The target was a DUF5063 domain-containing protein from Mumia.

Target sequence: MSETTDDELAAVGNAFAEDVEAVLEGLRSLDGMTDPEEVVAGLLVEVSRALTIGARMAAMPRLVPPDRYEPDIGPDIDLDDVRVRLASVLDGFDTYVEVFDPYDDPAAPAAYRISDDVISLAAALAHGMQHARAGRPIEALWWWQFSFLSSWGGETTSALRALQSVISRDRIVGATPAMSPEEPPPDAL

Starting nanobody, numbered sequentially along the chain: QVQLQESGGGLVQPGGSLTLSCAASGYTSGITAVGWFRQAPGKENEGVAAINLRTGATTYADSVKGRFTISRDNAKDTVYLRMNSLKPEDTAIYYCASMVLDVEIFKMGMYWGQGTQVTVSS

A model of the two together, with the target as the first chain:
């Protein structure tokens, strides 16, 4: 059974709802941007914020849903169009390779897409907001914890790794990768 | 739409074993995770086990670790809960639930089965 009272859990759920709303607003603010460098930088910030939220939820004792209620209010934003626009802006680095679960046996690399990872994150966060707006902050809290541990936590971690790699390359543009620092340029003749 | 059908519940002696099945139909390609939950009379709903269908990673409640095993059969869209060393306190209605991302409307949700009764009694 829960070690924390329902009143305490509801207050925690409402506090997390504020943090989740801020991440969703941050993600929404990136939609429509056309500069890939700005979008990658913004995504890196927002997926980092989401993972901090998820880590705080994972540090809590295991939650259970108070009942089996599922609201059907629909999404807050049109995520289908957002995904397509995001994939377009990220063209050239949307697809990445990752070993998703390093404890898998065998641990095999597979291809993933940053646009898919971000939209799955947004959908999961938004679904919990539907619970919170229905006056069910404990259901929201349970949903975010469960979905982090079983789904978007891993996906968002993979996306974070890919985004960090992209921004690192962009911020050192103009630096020639060393092939051999002792080799002369090919035009030495 | 995802539909879930649990099966395999029943009456068993303490120390006995059962295997529950959760068969999914409909939009099964959108299922990202499956969990087993249980509710005993007069008690709160309790998470038992979960499996991430993308990675195969599993988690268990402390009360069932080492006794219960969650697994999947991708060819049949079925998730199993093998329950060994059953105790009277495992008596409950067991529900499977699937986390689904509907890519057509980009809505994530949880779909619940109807439940199957497990009774552990002498």
């Amino acid at each position: 059974m829960s070690e924390t009272t329902d009143d305490e859990l509801a207050a925690v759920g409402n506090a997390f709802a504020e943090d989740v709303e801020a991440v969703l607003e941050g993600l929404r603010s990136l939609d429509g941007m056309t500069d890939p460098e700005e979008v990658v930088a913004g995504l890196l910030v927002e997926v980092s914020r989401a993972l901090t939220i998820g880590a705080r939820m994972a540090a809590m004792p295991r939650l259970v849903p108070p009942d089996r209620y599922e609201p059907d209010i629909g999404p807050d934003i049109d995520l289908d169009d957002v995904r397509v626009r995001l994939a377009s802006v990220l063209d050239g680095f949307d697809t990445y390779v990752e070993v998703f679960d390093p404890y898998d046996d065998p641990a095999a690399p597979a291809a993933y897409r940053i646009s898919d990872d971000v939209i799955s994150l947004a959908a999961a966060l938004a679904h919990g907001m539907q619970h919170a707006r229905a006056g069910r902050p404990i259901e929201a809290l349970w949903w975010w914890q469960f979905s982090f541990l079983s789904s978007w936590g891993g996906e968002t971690t993979s996306a974070l790794r890919a985004l960090q790699s992209v921004i690192s390359r962009d911020r050192i543009v103009g630096a020639t990768p060393a092939m051999s620092p002792e080799e002369p340029p090919p035009d030495a003749l | 739409q995802v539909q879930l059908q649990e099966s395999g519940g029943g009456l068993v002696q303490p120390g006995g074993s059962l295997t529950l099945s959760c068969a999914a139909s409909g939009y099964t390609s959108g299922i990202t995770a499956v969990g087993w939950f249980r509710q005993a009379p007069g008690k709160e709903n309790e998470g038992v086990a979960a499996i991430n269908l993308r990675t195969g990673a599993t988690t268990y409640a402390d009360s069932v670790k080492g006794r219960f095993t969650i697994s999947r059969d991708n060819a049949k869209d079925t998730v199993y809960l093998r329950m060994n060393s059953l105790k009277p306190e495992d008596t409950a209605i067991y529900y499977c639930a699937s986390m689904v991302l509907d890519v057509e409307i980009f809505k994530m949700g949880m779909y619940w089965g109807q439940g199957t009764q497990v009774t552990v009694s002498s």

All structures and binding effects described here were computed, not measured.

## Variant 1: N52S+M110H

Versus the starting nanobody, the first parent, N52S+M110H was predicted to bind far worse. In the parent, CDR3 residue M110 lay against target E70, W142, W143 and F146, whereas CDR2 residue N52 only grazed the target. The variant yielded no reliable complex. A polar histidine may suit that aromatic patch less than a flexible, hydrophobic methionine, but the substitutions were not separated.

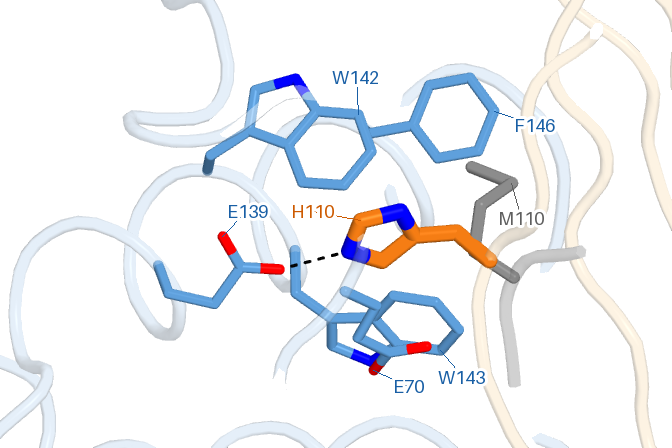
M110H near target W142, W143 and F146, with the old side chain in gray, the new in orange and target residues in blue. Throughout, dashed lines are the polar contacts of just the one model drawn; the discussion ignores those that don't recur across predictions.

## Variant 2: T55S+M108Y

According to the prediction, T55S+M108Y bound the target better than the parent. In CDR3, Y108 kept methionine's contacts with target A123, A124 and W143 and its backbone hydrogen bond to H127, and now also packed against that histidine. Binder M110 gained a backbone hydrogen bond to target E70. In CDR2, S55 retained target F100 but lost D101. The added ring packing plausibly helped, though either substitution could have contributed. Both were carried forward.

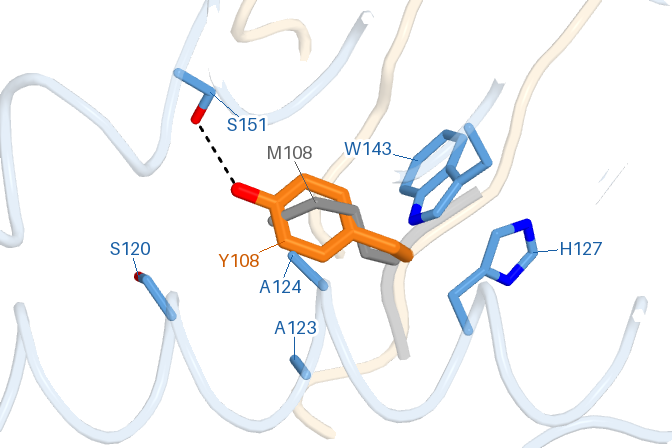
M108Y beside target A123, A124, H127 and W143.

## Variant 3: S55Y+K107I

Next came S55Y+K107I, which greatly hurt predicted binding. Y55 extended beyond target F100 to Y112 and E155, while I107 in CDR3 gave up lysine's contact with target G74. Binder R54 already used the surface that the tyrosine reached, so crowding is possible, but the contacts do not settle the cause.

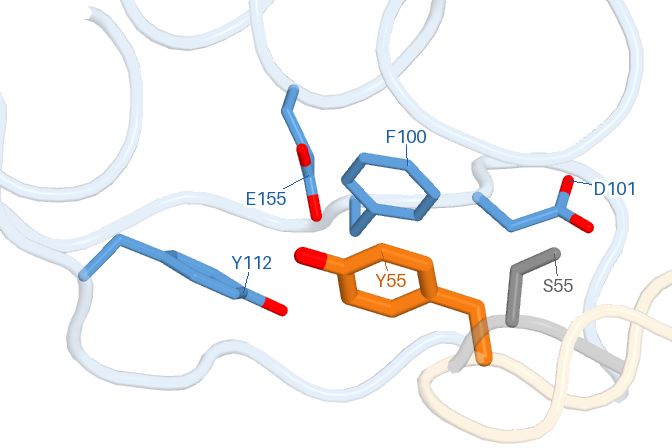
S55Y with target F100, D101, Y112 and E155.

## Variant 4: M99T+M110N

For M99T+M110N, computed affinity diminished sharply versus the parent. Both CDR3 methionines had covered target W143 and F146, with M99 also reaching S147 and S151. The variant could not be placed with confidence. Shorter, more polar side chains probably covered these rings poorly.

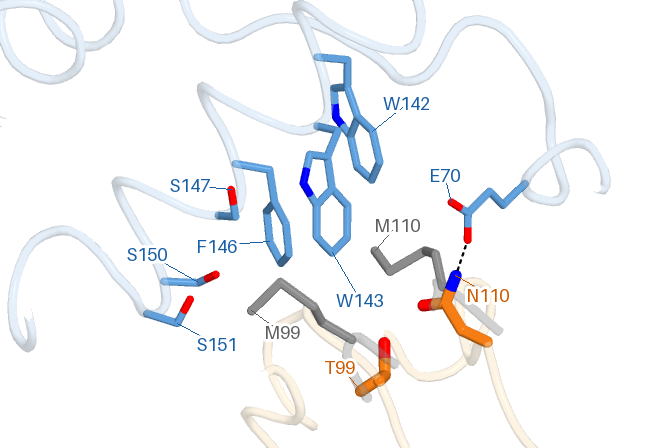
M99T+M110N around target W142, W143, F146 and S147.

## Variant 5: Y108L

Versus the parent, Y108L was predicted to bind far worse. The tyrosine had rested on target A123, A124, H127 and W143; with leucine, no dependable binding geometry emerged. This single substitution suggested that hydrophobicity was not enough. Branched leucine may lack the reach of either tyrosine or the earlier methionine.

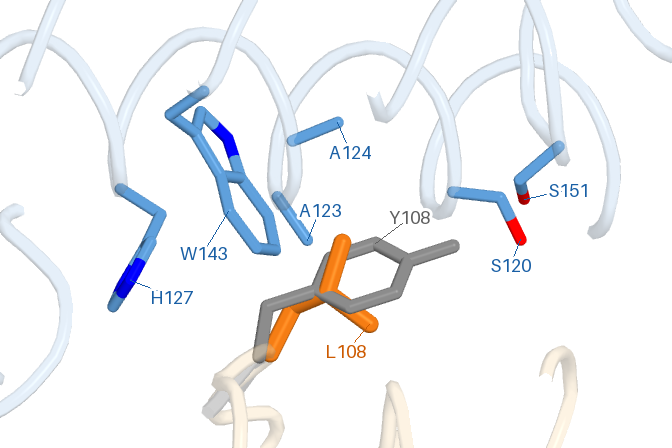
Y108L among target A123, A124, H127 and W143.

## Variant 6: K107L+Y108Q

In the prediction, K107L+Y108Q bound worse than the parent. Q108 left tyrosine's helical site and hydrogen-bonded to target loop residues D76 and I77. L107 lost lysine's contact with target G74 and only brushed D76. Gains elsewhere, including a salt bridge from binder E104 to target R83, apparently did not offset the lost packing.

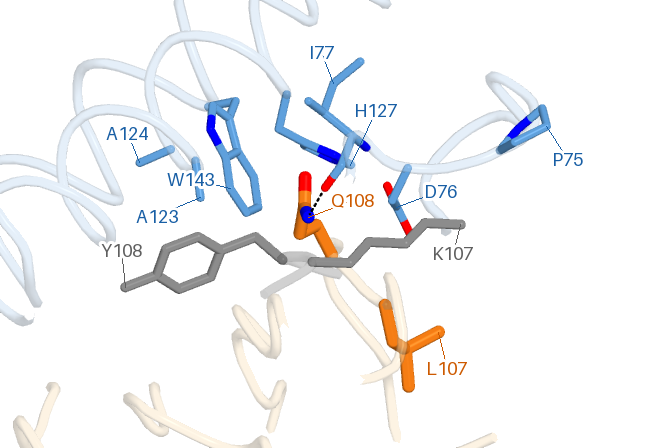
K107L+Y108Q with target D76, I77, A123 and H127.

## Variant 7: S55N+Y108S

The next pair, S55N+Y108S, hurt modelled binding. S108 preserved the backbone hydrogen bond to target H127 but none of tyrosine's packing. N55 lost target F100 and only skimmed D101 and D104. The backbone bond seemed insufficient without side-chain packing, although both substitutions may have carried a cost.

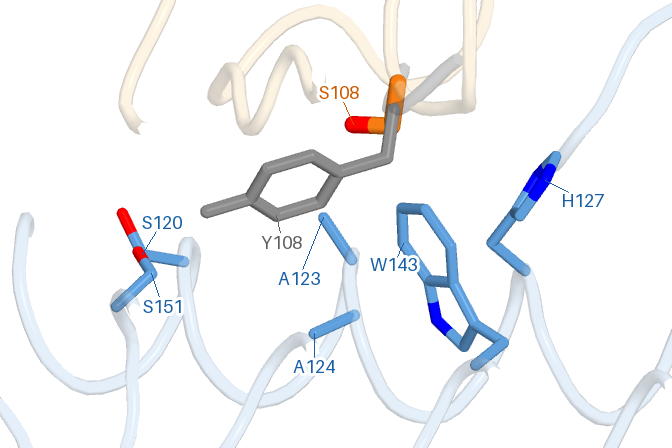
Y108S near target A123, A124, H127 and W143.

## Variant 8: F106W

With F106W, predicted affinity improved over the parent. In CDR3, F106 had contacted target L79, D80 and I119. Tryptophan kept these, added R83, D116 and S120, and hydrogen-bonded to D80. Binder Y108 also gained a hydrogen bond to target S120. The indole's broader surface and NH donor likely explain the gain. This variant became the parent.

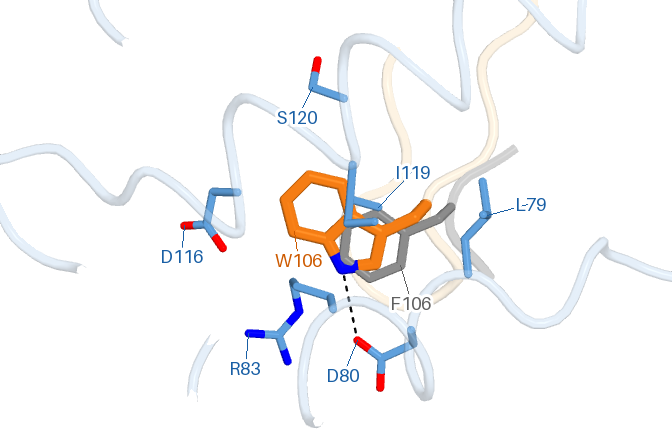
F106W beside target L79, D80, R83, D116, I119 and S120.

## Variant 9: W106M

Versus the new parent, W106M was predicted to bind worse. Methionine still touched target L79, D80 and I119 but lost R83, D116, S120 and the hydrogen bond to D80. This supported the idea that tryptophan offered more than a generic hydrophobic contact.

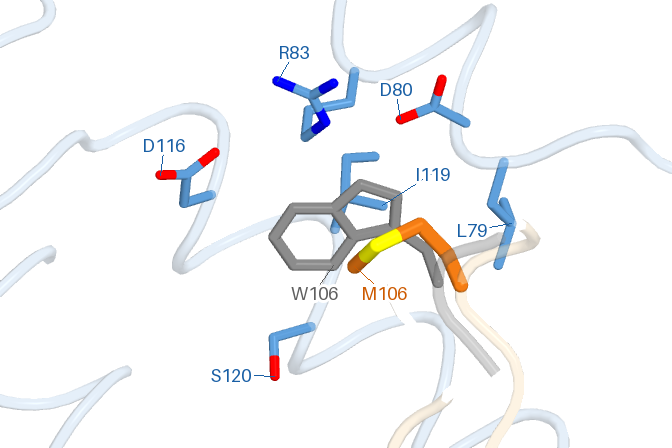
W106M with target L79, D80, R83 and I119.

## Variant 10: G35F+W106L+Y108N

According to the prediction, G35F+W106L+Y108N bound far worse than the parent. In CDR1, F35 packed against target F146, which glycine had scarcely reached. However, L106 and N108 left their predecessors' sites for the target loop around D76, and binder M110 lost target W143 and F146. Removing two CDR3 aromatics, adding bulk at position 35, or both may have unsettled the interface.

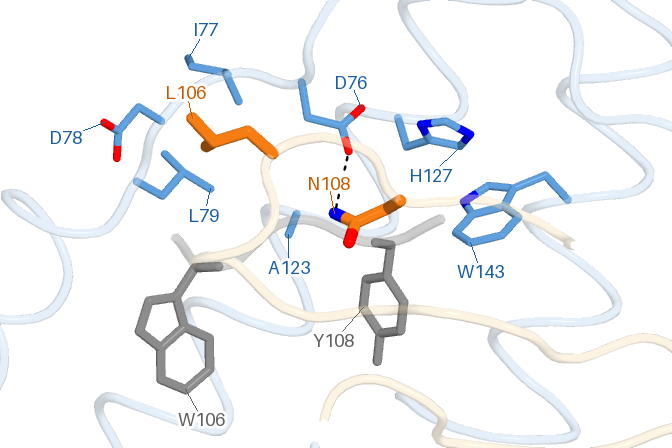
W106L+Y108N with target D76, D78, A123 and H127.

## Variant 11: T32Y+R54I+M110N

Next was T32Y+R54I+M110N, which severely hurt predicted binding. In the parent, CDR2 residue R54 formed a salt bridge with target E155, M110 covered the aromatic patch, and CDR1 residue T32 made only glancing contact. No credible complex emerged for the variant. Losing both a positive charge and hydrophobic cover is a plausible explanation, with neither isolated.

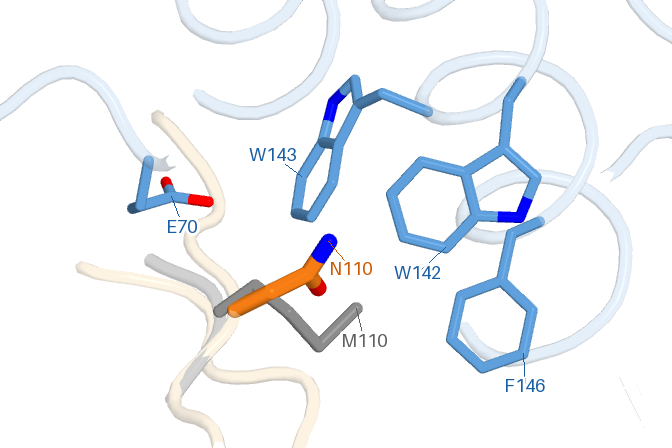
M110N, with the variant overlaid on the parent's pose, near target E70, W142, W143 and F146.

## Variant 12: R54K+L101W+G109R

For R54K+L101W+G109R, computed affinity fell far below the parent's. Despite keeping the charge, K54 lost arginine's salt bridge to target E155 and its packing against F100 and Y112. In CDR3, W101 settled against target S120 and A123 and R109 against I73, where both positions had previously made little contact, while binder W106 lost target S120. Lysine's shorter reach or crowding in CDR3 could account for the drop.

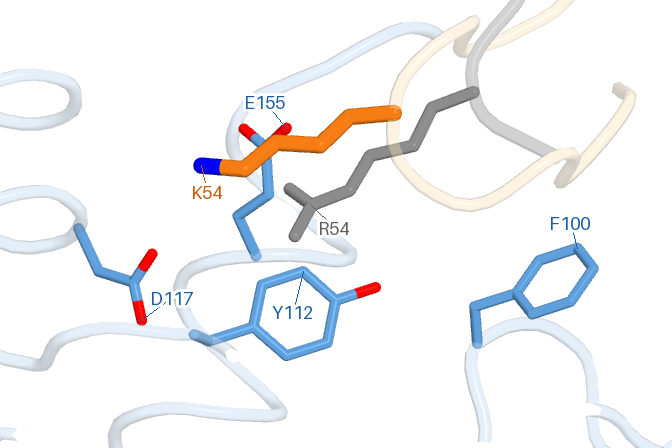
R54K beside target F100, Y112, D117 and E155.

## Variant 13: I105N+W106R+Y111F

Versus the parent, I105N+W106R+Y111F was predicted to bind better. The CDR3 contacts rearranged: R106 left tryptophan's site, hydrogen-bonded to the backbone of target D76 and lay against D78, an acidic stretch that should suit arginine. F111 gained a contact with target E70 that tyrosine had lacked, and position 105 went from marginal contact to no lasting contact.

Binder Y108 lost its hydrogen bonds to target S120 and H127 and now engaged D76 and I77. Binder A33 picked up target S150, and framework N45 picked up target P65 and R68. The benefit may belong to this whole arrangement, and no single substitution can claim it. All three were carried forward.

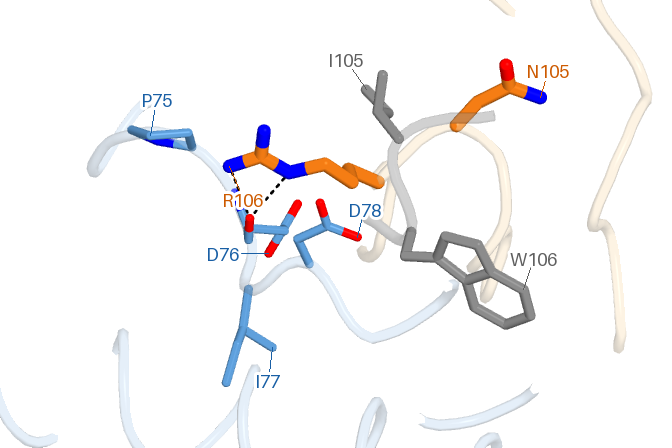
I105N+W106R, with the previous parent overlaid on the new pose, near target P75, D76, I77 and D78.

## Variant 14: M110I+F111Y

In the prediction, M110I+F111Y bound worse than the parent. I110 kept methionine's contacts with target W142 and F146 and its backbone hydrogen bond to E70, but Y111 no longer held target E70. Binder N45, A50 and M99 each lost some packing, although R106 gained a salt bridge to target D78. Isoleucine's branching or the restored hydroxyl may have shifted the fit.

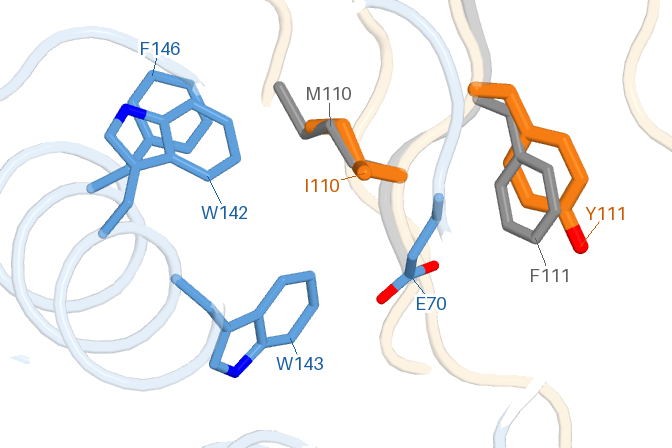
M110I+F111Y with target E70, W142, W143 and F146.

## Variant 15: L101A+Y108K+G109P

Then came L101A+Y108K+G109P, which greatly hurt modelled binding. In the parent, L101 packed against target A123, A124 and W143, Y108 spanned the target's D76 loop and H127 helix, and G109 hardly touched the target. The variant had no trustworthy placement. Lost hydrophobic packing and proline's restriction of the backbone are both possible causes.

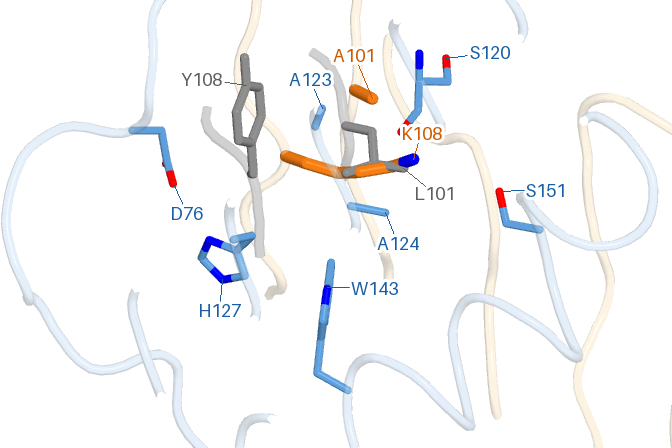
L101A+Y108K, with the variant overlaid on the parent's pose, near target D76, A123, H127 and W143.

## Variant 16: S55V+Y108Q

With S55V+Y108Q, predicted affinity diminished greatly versus the parent. V55 kept target F100 and added D101. Q108 stayed against target D76, A123 and H127 but lost tyrosine's contacts with I77. Binder R54 also lost target Y112 and a salt bridge to D117. These losses may have contributed, but they do not clearly explain so large a drop.

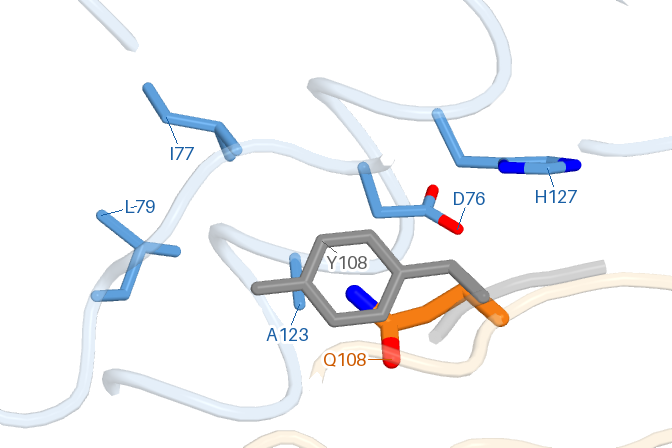
Y108Q beside target D76, I77, L79, A123 and H127.

## The resulting design

The best design was variant 13, predicted to bind far better than the starting nanobody, from which it differed by T55S+I105N+F106R+M108Y+Y111F.

Final sequence: QVQLQESGGGLVQPGGSLTLSCAASGYTSGITAVGWFRQAPGKENEGVAAINLRSGATTYADSVKGRFTISRDNAKDTVYLRMNSLKPEDTAIYYCASMVLDVENRKYGMFWGQGTQVTVSS

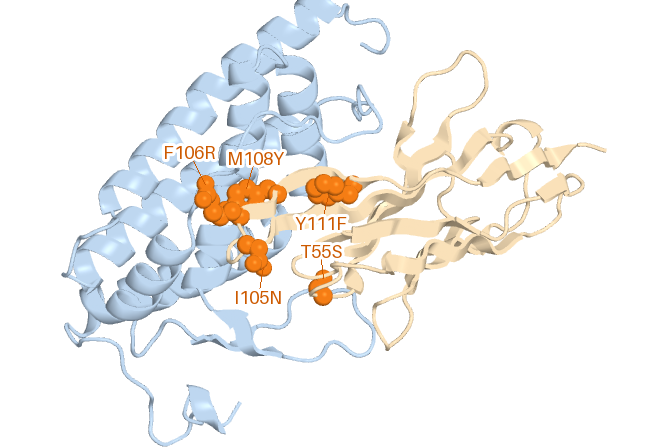
The whole final complex, with the target in pale blue, the binder in pale orange and side chains that differ from the start as orange spheres.

## What the target wants

The predictions favored hydrophobic cover over target W142, W143 and F146, supplied by binder M99, L101 and M110 in CDR3 and by framework F37. At binder position 108 they favored tyrosine, whose ring could span a target loop and helix. At 106, tryptophan beat phenylalanine and methionine in direct comparisons, while arginine facing the acidic target loop did better still when accompanied by N105 and F111.

Around this core, the favored design used R54 to pair with target D117 and E155, a small serine at 55, and framework N45, Y95 and W112 against target R68.

The predictions argued against replacing Y108, placing polar residues at 99 or 110, and exchanging R54 even for lysine. Of these, only the Y108 warning had support from a single substitution. New contacts alone were a poor guide, since several variants gained them while losing predicted affinity.